# Substitutions in an antibody Fv against a MIP18 family-like protein

The target was a MIP18 family-like domain-containing protein from Lactobacillaceae.

Target sequence: MATDEQKEKILTALENVIDPELGIDIVNLGLVYDVDLDEDGLATVNMTLTTMGCPLTDYLSDQINTALKVLPEVDDVDIELVWYPQWTPEMMSRYARISLGIG

Starting Fv, with heavy chain (HC) and light chain (LC) each numbered sequentially: VH: EVQLVESGGGLVQPGGSLKLSCAASGFTLRLYSINWVRQAPGKGLEWVARIDNVYDLYDTYYADSVKDRFTISRDDSKNTAYLQMNNLKTEDTAVYYCARETPLGPGGWDYWGQGTLVTVSS VL: QTVVTQEPSLTVSPGGTVTLTCGSSTGAVTDRHYPNWVQQKPGQAPRGLIGSTSRRLSGTPARFSGSLLGGKAALTLSGVQPEDEAEYYCLLEYGGYAVFGGGTKLTVL

Predicted complex (target, then binder):
Amino acid sequence: MATDEQKEKILTALENVIDPELGIDIVNLGLVYDVDLDEDGLATVNMTLTTMGCPLTDYLSDQINTALKVLPEVDDVDIELVWYPQWTPEMMSRYARISLGIG
Amino acid sequence: EVQLVESGGGLVQPGGSLKLSCAASGFTLRLYSINWVRQAPGKGLEWVARIDNVYDLYDTYYADSVKDRFTISRDDSKNTAYLQMNNLKTEDTAVYYCARETPLGPGGWDYWGQGTLVTVSS
Amino acid sequence: QTVVTQEPSLTVSPGGTVTLTCGSSTGAVTDRHYPNWVQQKPGQAPRGLIGSTSRRLSGTPARFSGSLLGGKAALTLSGVQPEDEAEYYCLLEYGGYAVFGGGTKLTVL
């Protein structure tokens, strides 16, 4: 079970993972629902995608792995796709909404 | 361990001012929204004010009952949020709590402080 | 003036099941109101139990579950314990604003 400080490091690192179509990171897009880090250095990213049922692309998987493995506490990454609650555009941060021109 | 500690409460006369602090430890305040919630003696919880996290650009919101009298702020370098209360009224008498909101999608108001008592009395 | 409405009091036997509800004067409660449930025992600070309709917050026992039910937010306690006797508040968010319900006093006897 990760400490809040460990979760914050993971969350901050995920700001470097950019959705290639929208040009906004997955944290500000509201795609990351939870993060965890176990005692063995396995980081778990509980996340969704903007379209229900879409598979996680190799590109996005590679970006997440790269971003998190910079952290010395992280040895391996597990990406768990979830579909509840269903993502909606209202889950984007205000930063993301302004960046995309939809306020 | 996550803690929020409120301070700055006390006895003040109507029309007076008071500044409350919410000191955070065990987490980085920057990523969290902070709410102030008050509870008058023998009454329920009443939301007072909110200041958003870095992702929501530190936006502020106030209950109608305190708008233009109270100002919420934060200093992330000190890991502390504040509530400046001006022109205090007897109906502002309450225990004031701060609570954090998680920054991730489906989250909530997970940790609360123990509260600080504000008494507005002549 | 937005009002959030809860049952004033409910009673349940130990081991029983009870559902608390949380309604909005503005209409049906949805996930967009981000319903939260908060527990407060006498003489203590509030403690977050449930956020975003159904997300159990840190330290919340599995017997607590949240849902949307009949246009209201609902908190269901299954297998109620004596220590669950407390006041339970819901809150709903409206954009950047929040409104608490009046609270439900849960008696376990």

All structures and binding outcomes here were computed, and none was checked by experiment.

## Variant 1

The first variant combined HC L57→I / LC R32→G / LC G95→S. HC L57, in CDR-H2, rested against target R94 and Y95. LC R32, in CDR-L1, met target E90, while LC G95 had no lasting contact.

It scored below the starting design, which remained the baseline. The isoleucine kept both partners, and neither new LC residue engaged the target. The cause could not be assigned to one substitution.

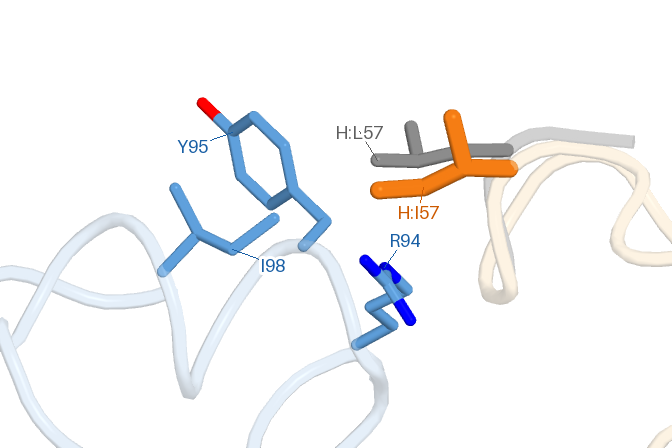
HC L57→I, with the old side chain in gray, the new one in orange, and target R94, Y95 and I98 in blue. The close-ups each come from a single predicted structure, whose polar contacts are dashed; the discussion ignores those that don't recur across predictions.

## Variant 2

HC L57→I was then made alone, again replacing the leucine against target R94 and Y95. It was predicted to weaken binding and was dropped. Isoleucine touched the same residues, so the contacts did not explain the loss. Its branch near the backbone may have fitted this helix less comfortably.

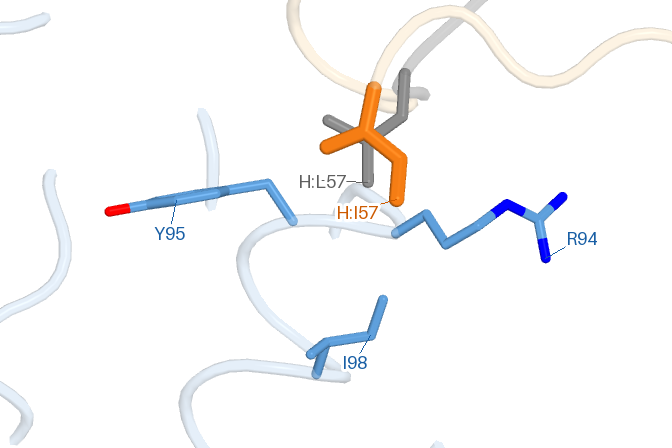
HC L57→I beside target R94, Y95 and I98.

## Variant 3

Next came HC L104→Y / HC G105→R / LC R32→D. In CDR-H3, L104 lay against target L11, Y33 and D34, and G105 grazed target V32. LC R32 touched target E90.

This variant scored above the baseline and replaced it. The tyrosine added target V35, and the aspartate made no stable contact. The new arginine leaned on target M91 and hydrogen-bonded to its backbone. That added reach may have helped, though it was not tested alone.

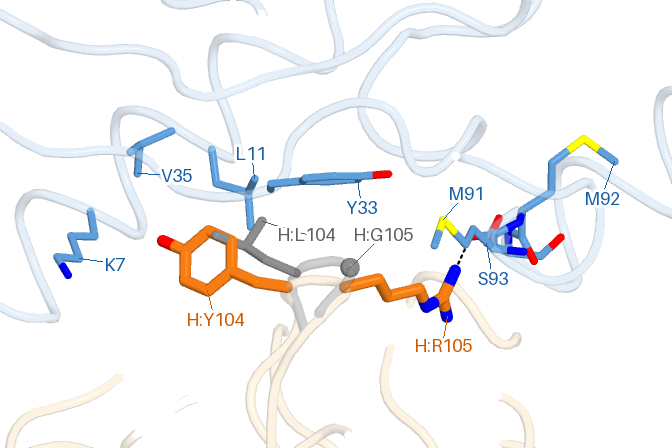
HC L104→Y / HC G105→R among target K7, L11, Y33, V35, M91, M92 and S93.

## Variant 4

HC Y104→L reverted the tyrosine covering target L11, Y33, D34 and V35. The reversion was predicted to strengthen binding and was kept. Leucine contacted target V32 instead of V35, perhaps sitting more easily between helix and strand than a bulky ring. The previous gain therefore probably came from one or both of the other substitutions.

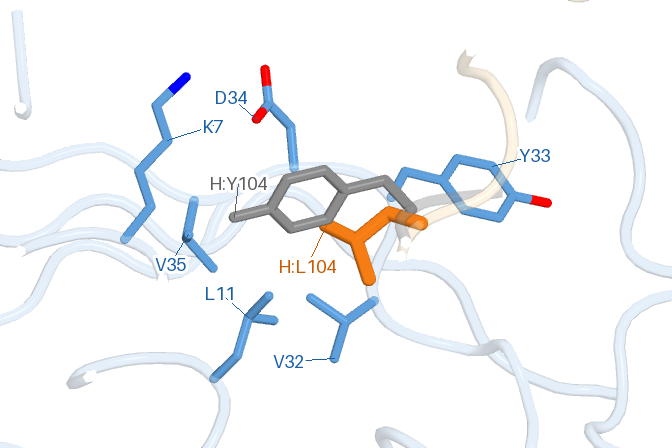
HC Y104→L with target K7, L11, V32, Y33, D34 and V35.

## Variant 5

HC L31→V shortened a CDR-H1 side chain that rested on target E8. The variant scored below the baseline, so leucine stayed. Valine only brushed the glutamate, suggesting that it was too short to pack against this helix.

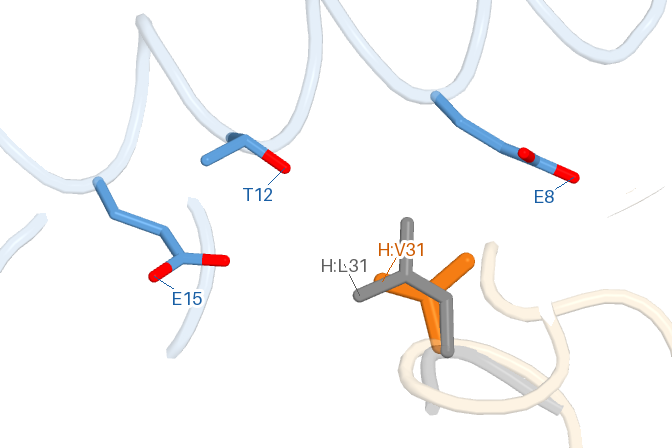
HC L31→V near target E8, T12 and E15.

## Variant 6

HC L31→R / HC E101→S / HC P106→L changed the leucine on target E8, a glutamate without a stable target partner, and the CDR-H3 proline on target Y33.

Predicted binding weakened, and the set was discarded. HC R31 formed salt bridges with target E8 and E15 and a hydrogen bond to T12. HC L106 added target P85, while HC S101 stayed unengaged. However, HC T28 and Y32 lost their hydrogen bonds to target E8, which may have outweighed the new charge pairing.

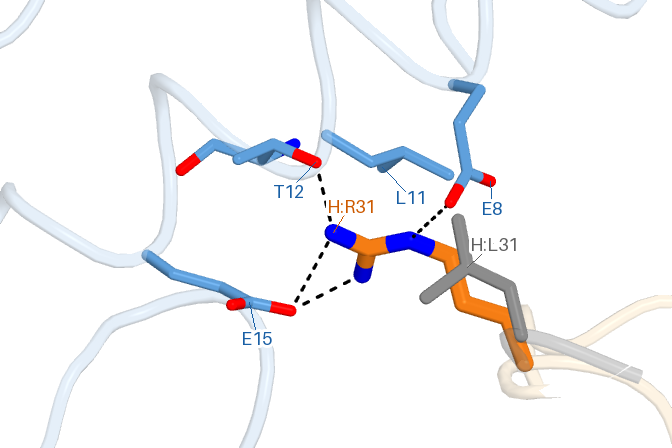
HC L31→R facing target E8, L11, T12 and E15.

## Variant 7

The substitutions were HC R105→I / HC P106→F / LC D32→S. In the baseline, HC R105 only skimmed target V32 and Y33, HC P106 lay on Y33, and LC D32 had no lasting contact.

The combination scored above the baseline and was carried forward. HC I105 packed against target Y33 and M91. HC F106 contacted target Y33, D34 and P85 and made a backbone-to-backbone hydrogen bond with Y33. Unlike proline, phenylalanine has a backbone NH, so it plausibly suited this strand better. LC S32 remained free, LC D31 gained a hydrogen bond to target Y84, and LC R55 lost its salt bridge to target D34.

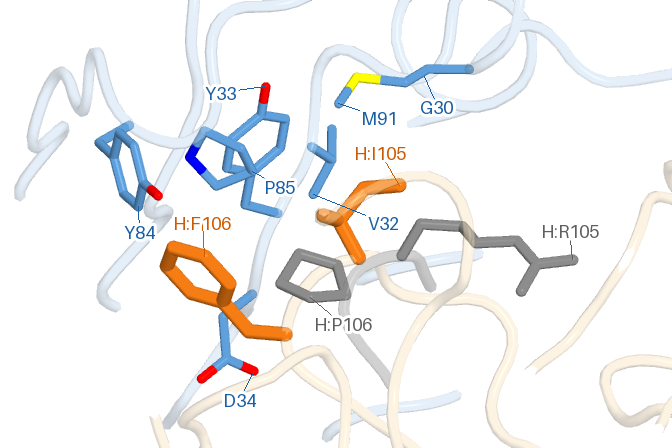
HC R105→I / HC P106→F with target V32, Y33, D34, Y84, P85 and M91.

## Variant 8

HC R30→E / HC L57→I / HC R100→H replaced, respectively, an arginine grazing target T12 and E15, the leucine on target R94 and Y95, and an arginine salt-bridged to target D4.

The result scored far below the baseline and was dropped. No reliable bound arrangement emerged, so new contacts could not be read. Removing positive charge beside an acidic helix may have compounded the isoleucine penalty seen earlier.

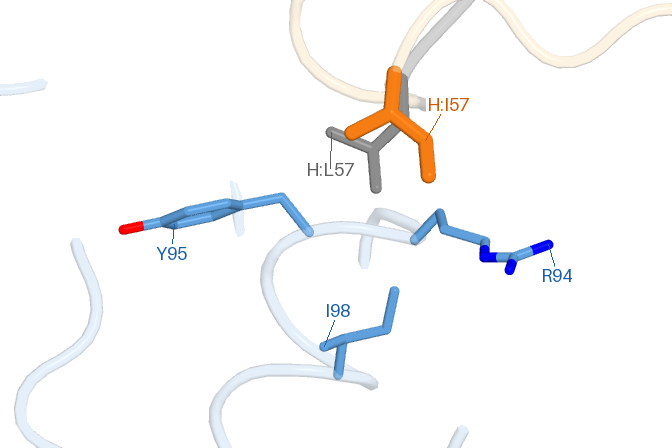
HC L57→I overlaid on the baseline's pose, with target R94, Y95 and I98.

## Variant 9

This variant carried HC T28→K / HC Y32→K / HC Y55→Q. HC T28 and Y32 hydrogen-bonded to target E8. HC Y55, in CDR-H2, packed against target E15 and V27 and hydrogen-bonded to E15, S93 and Y95.

It was predicted to weaken binding greatly and was not kept. Both lysines made only glancing contact. Glutamine retained the target E15 and Y95 bonds and met N28, but lost V27 and S93. Positive charge apparently could not make up for well-placed hydrogen bonds and aromatic packing.

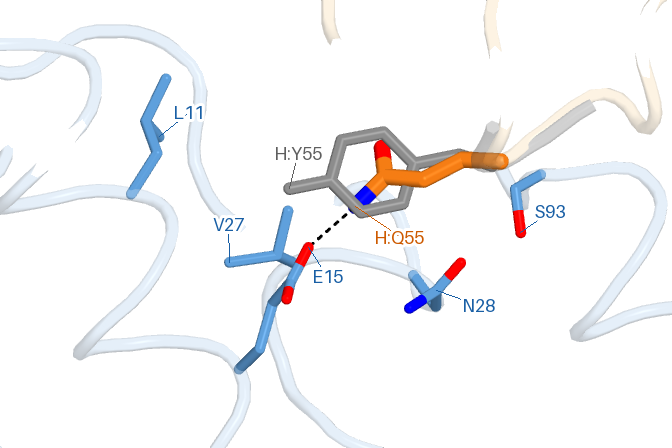
HC Y55→Q among target L11, E15, V27, N28 and S93.

## Variant 10

HC I105→S put a small polar residue where isoleucine touched target Y33 and M91. It scored below the baseline, which stood. Serine held no stable contact, and neighbouring HC F106 lost target P85 and its backbone bond to Y33. A larger side chain at HC 105 seemed to help seat the loop.

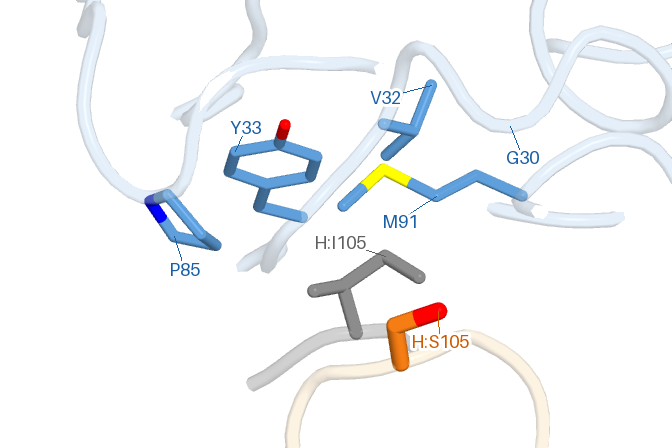
HC I105→S near target G30, V32, Y33, P85 and M91.

## Variant 11

HC I105→R / LC R55→Y changed the isoleucine on target Y33 and M91 and a CDR-L2 arginine that by then had no steady partner.

The pair was predicted to strengthen binding and became the baseline. HC R105 spanned target Y33, P85 and M91, and HC L104 gained target V35. LC Y55 lightly touched target K7 and D34. Arginine's length may have improved packing, or removing a positive LC charge near target K7 may have helped. The two effects were not separated.

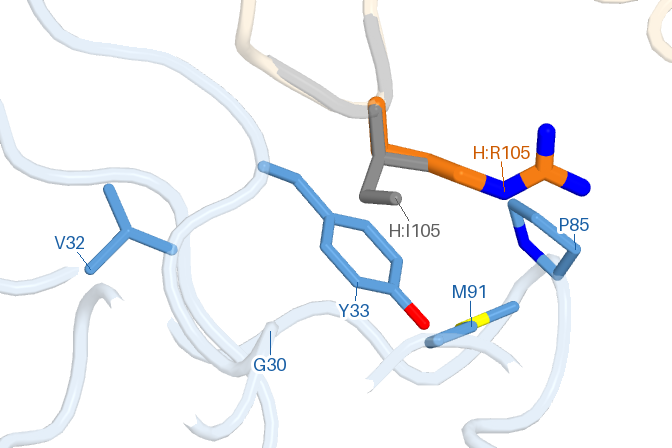
HC I105→R near target G30, V32, Y33, P85 and M91.

## Variant 12

HC R105→S trimmed the side chain lying across target Y33, P85 and M91. Predicted binding weakened, so arginine was retained. Serine reached only target Y33, and HC L104 lost target V35. As in variant 10, serine was probably too small for this site.

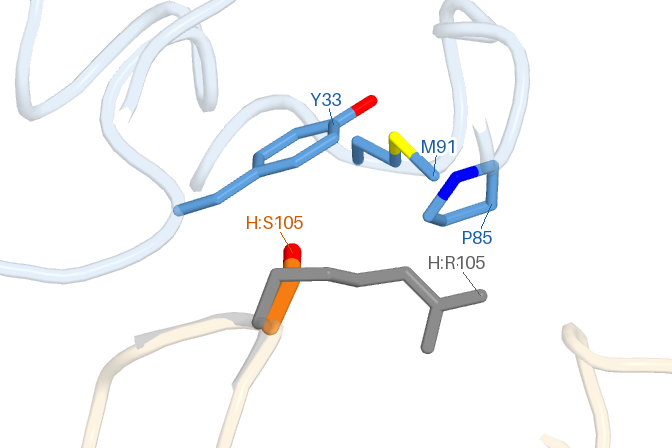
HC R105→S with target Y33, P85 and M91.

## Variant 13

HC F106→P / LC S32→G / LC Y55→N came next. HC F106 lay against target Y33 and D34, bonding to the Y33 backbone. LC S32 had no stable contact, and LC Y55 brushed target K7 and D34.

The variant scored far below the baseline and was set aside. Proline touched target Y33 and P85 but lacked the backbone bond, and HC R105 lost its packing against both. Neither new LC residue engaged the target. Disturbance of CDR-H3 was the likeliest cause, although the LC substitutions could have contributed.

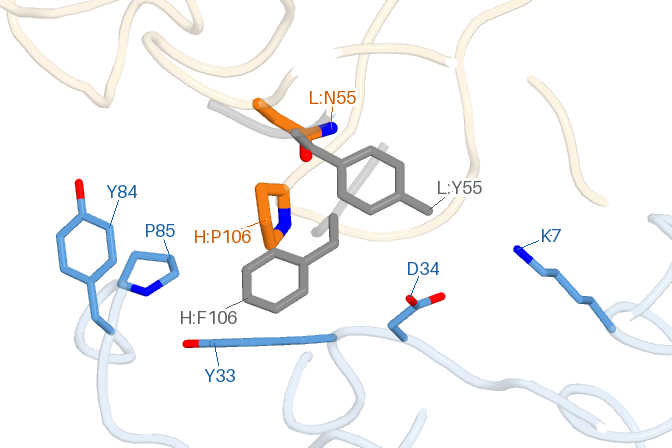
HC F106→P / LC Y55→N with target K7, Y33, D34, Y84 and P85.

## Variant 14

HC T28→N / HC L57→D altered the threonine bonded to target E8 and the leucine against target R94 and Y95.

Binding was predicted to weaken sharply, and neither substitution was kept. Asparagine still hydrogen-bonded to target E8, but its backbone no longer did, and HC Y32 lost E8 too. Aspartate made no lasting contact despite the nearby target R94, suggesting that HC 57 needed nonpolar shape more than opposite charge.

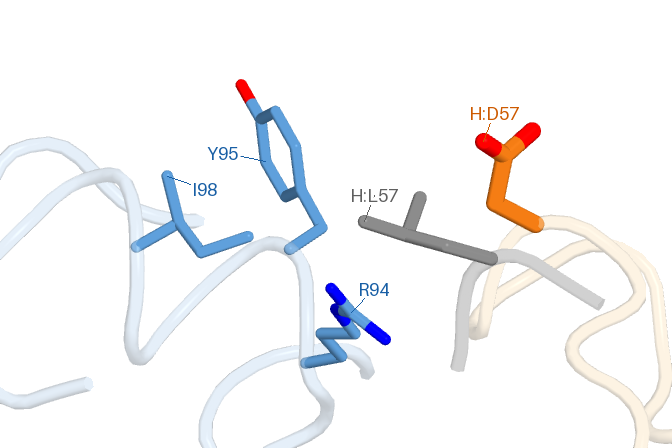
HC L57→D beside target R94, Y95 and I98.

## Variant 15

HC R30→Q / HC D59→Q neutralized an arginine grazing target E15 and an aspartate salt-bridged to target R94. This pair scored far below the baseline and was discarded. The complex could not be modelled with confidence, so lost charge complementarity was only a possible explanation.

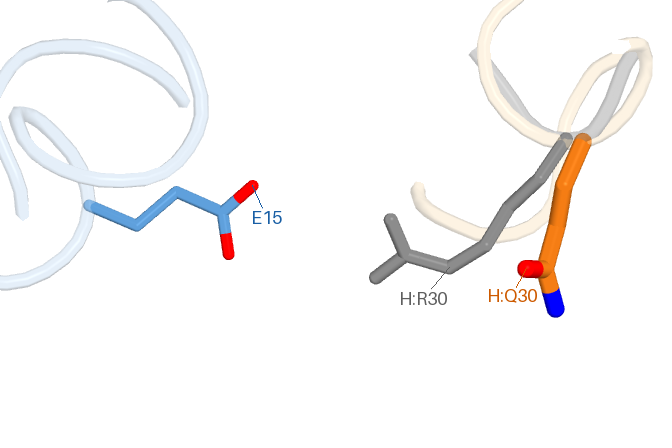
HC R30→Q overlaid on the baseline's pose, with target E15.

## The final design and what the target wants

Variant 11 was the best overall and scored far above the start. Its net substitutions were HC G105→R / HC P106→F / LC R32→S / LC R55→Y.

Final sequence: VH: EVQLVESGGGLVQPGGSLKLSCAASGFTLRLYSINWVRQAPGKGLEWVARIDNVYDLYDTYYADSVKDRFTISRDDSKNTAYLQMNNLKTEDTAVYYCARETPLRFGGWDYWGQGTLVTVSS VL: QTVVTQEPSLTVSPGGTVTLTCGSSTGAVTDSHYPNWVQQKPGQAPRGLIGSTSYRLSGTPARFSGSLLGGKAALTLSGVQPEDEAEYYCLLEYGGYAVFGGGTKLTVL

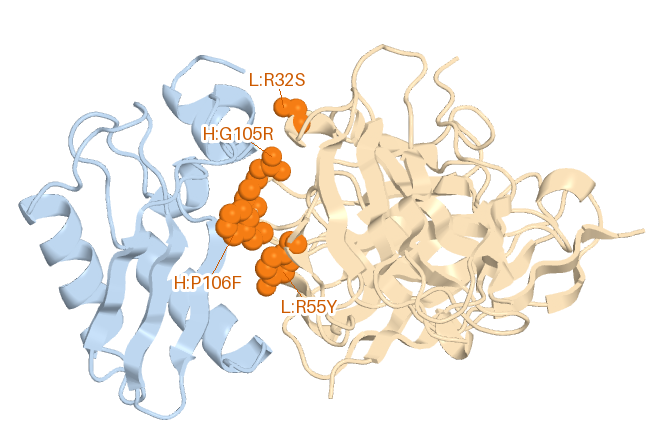
The final complex, with the target in pale blue, the binder in pale orange and side chains differing from the start as orange spheres.

The predictions favor a CDR-H3 that packs around target Y33. That means leucine over tyrosine at HC 104, a large side chain such as arginine or isoleucine at HC 105, and probably phenylalanine with its backbone hydrogen bond at HC 106. LC D31 adds contact with target Y84 and P85.

Along the target's acidic helix, they favor keeping the hydroxyl groups of HC T28 and Y32 and the packing of HC L31 at target E8, aromatic HC Y55 at target E15, and positive HC R100 at target D4. At target R94, they favor nonpolar HC L57 alongside acidic HC D59.

Single substitutions argue against isoleucine at HC 57, valine at HC 31 and serine at HC 105. With less certainty about individual residues, the largest predicted losses warn against disrupting the hydrogen bonds to target E8, restoring proline at HC 106, or removing the charges of HC R30, D59 and R100.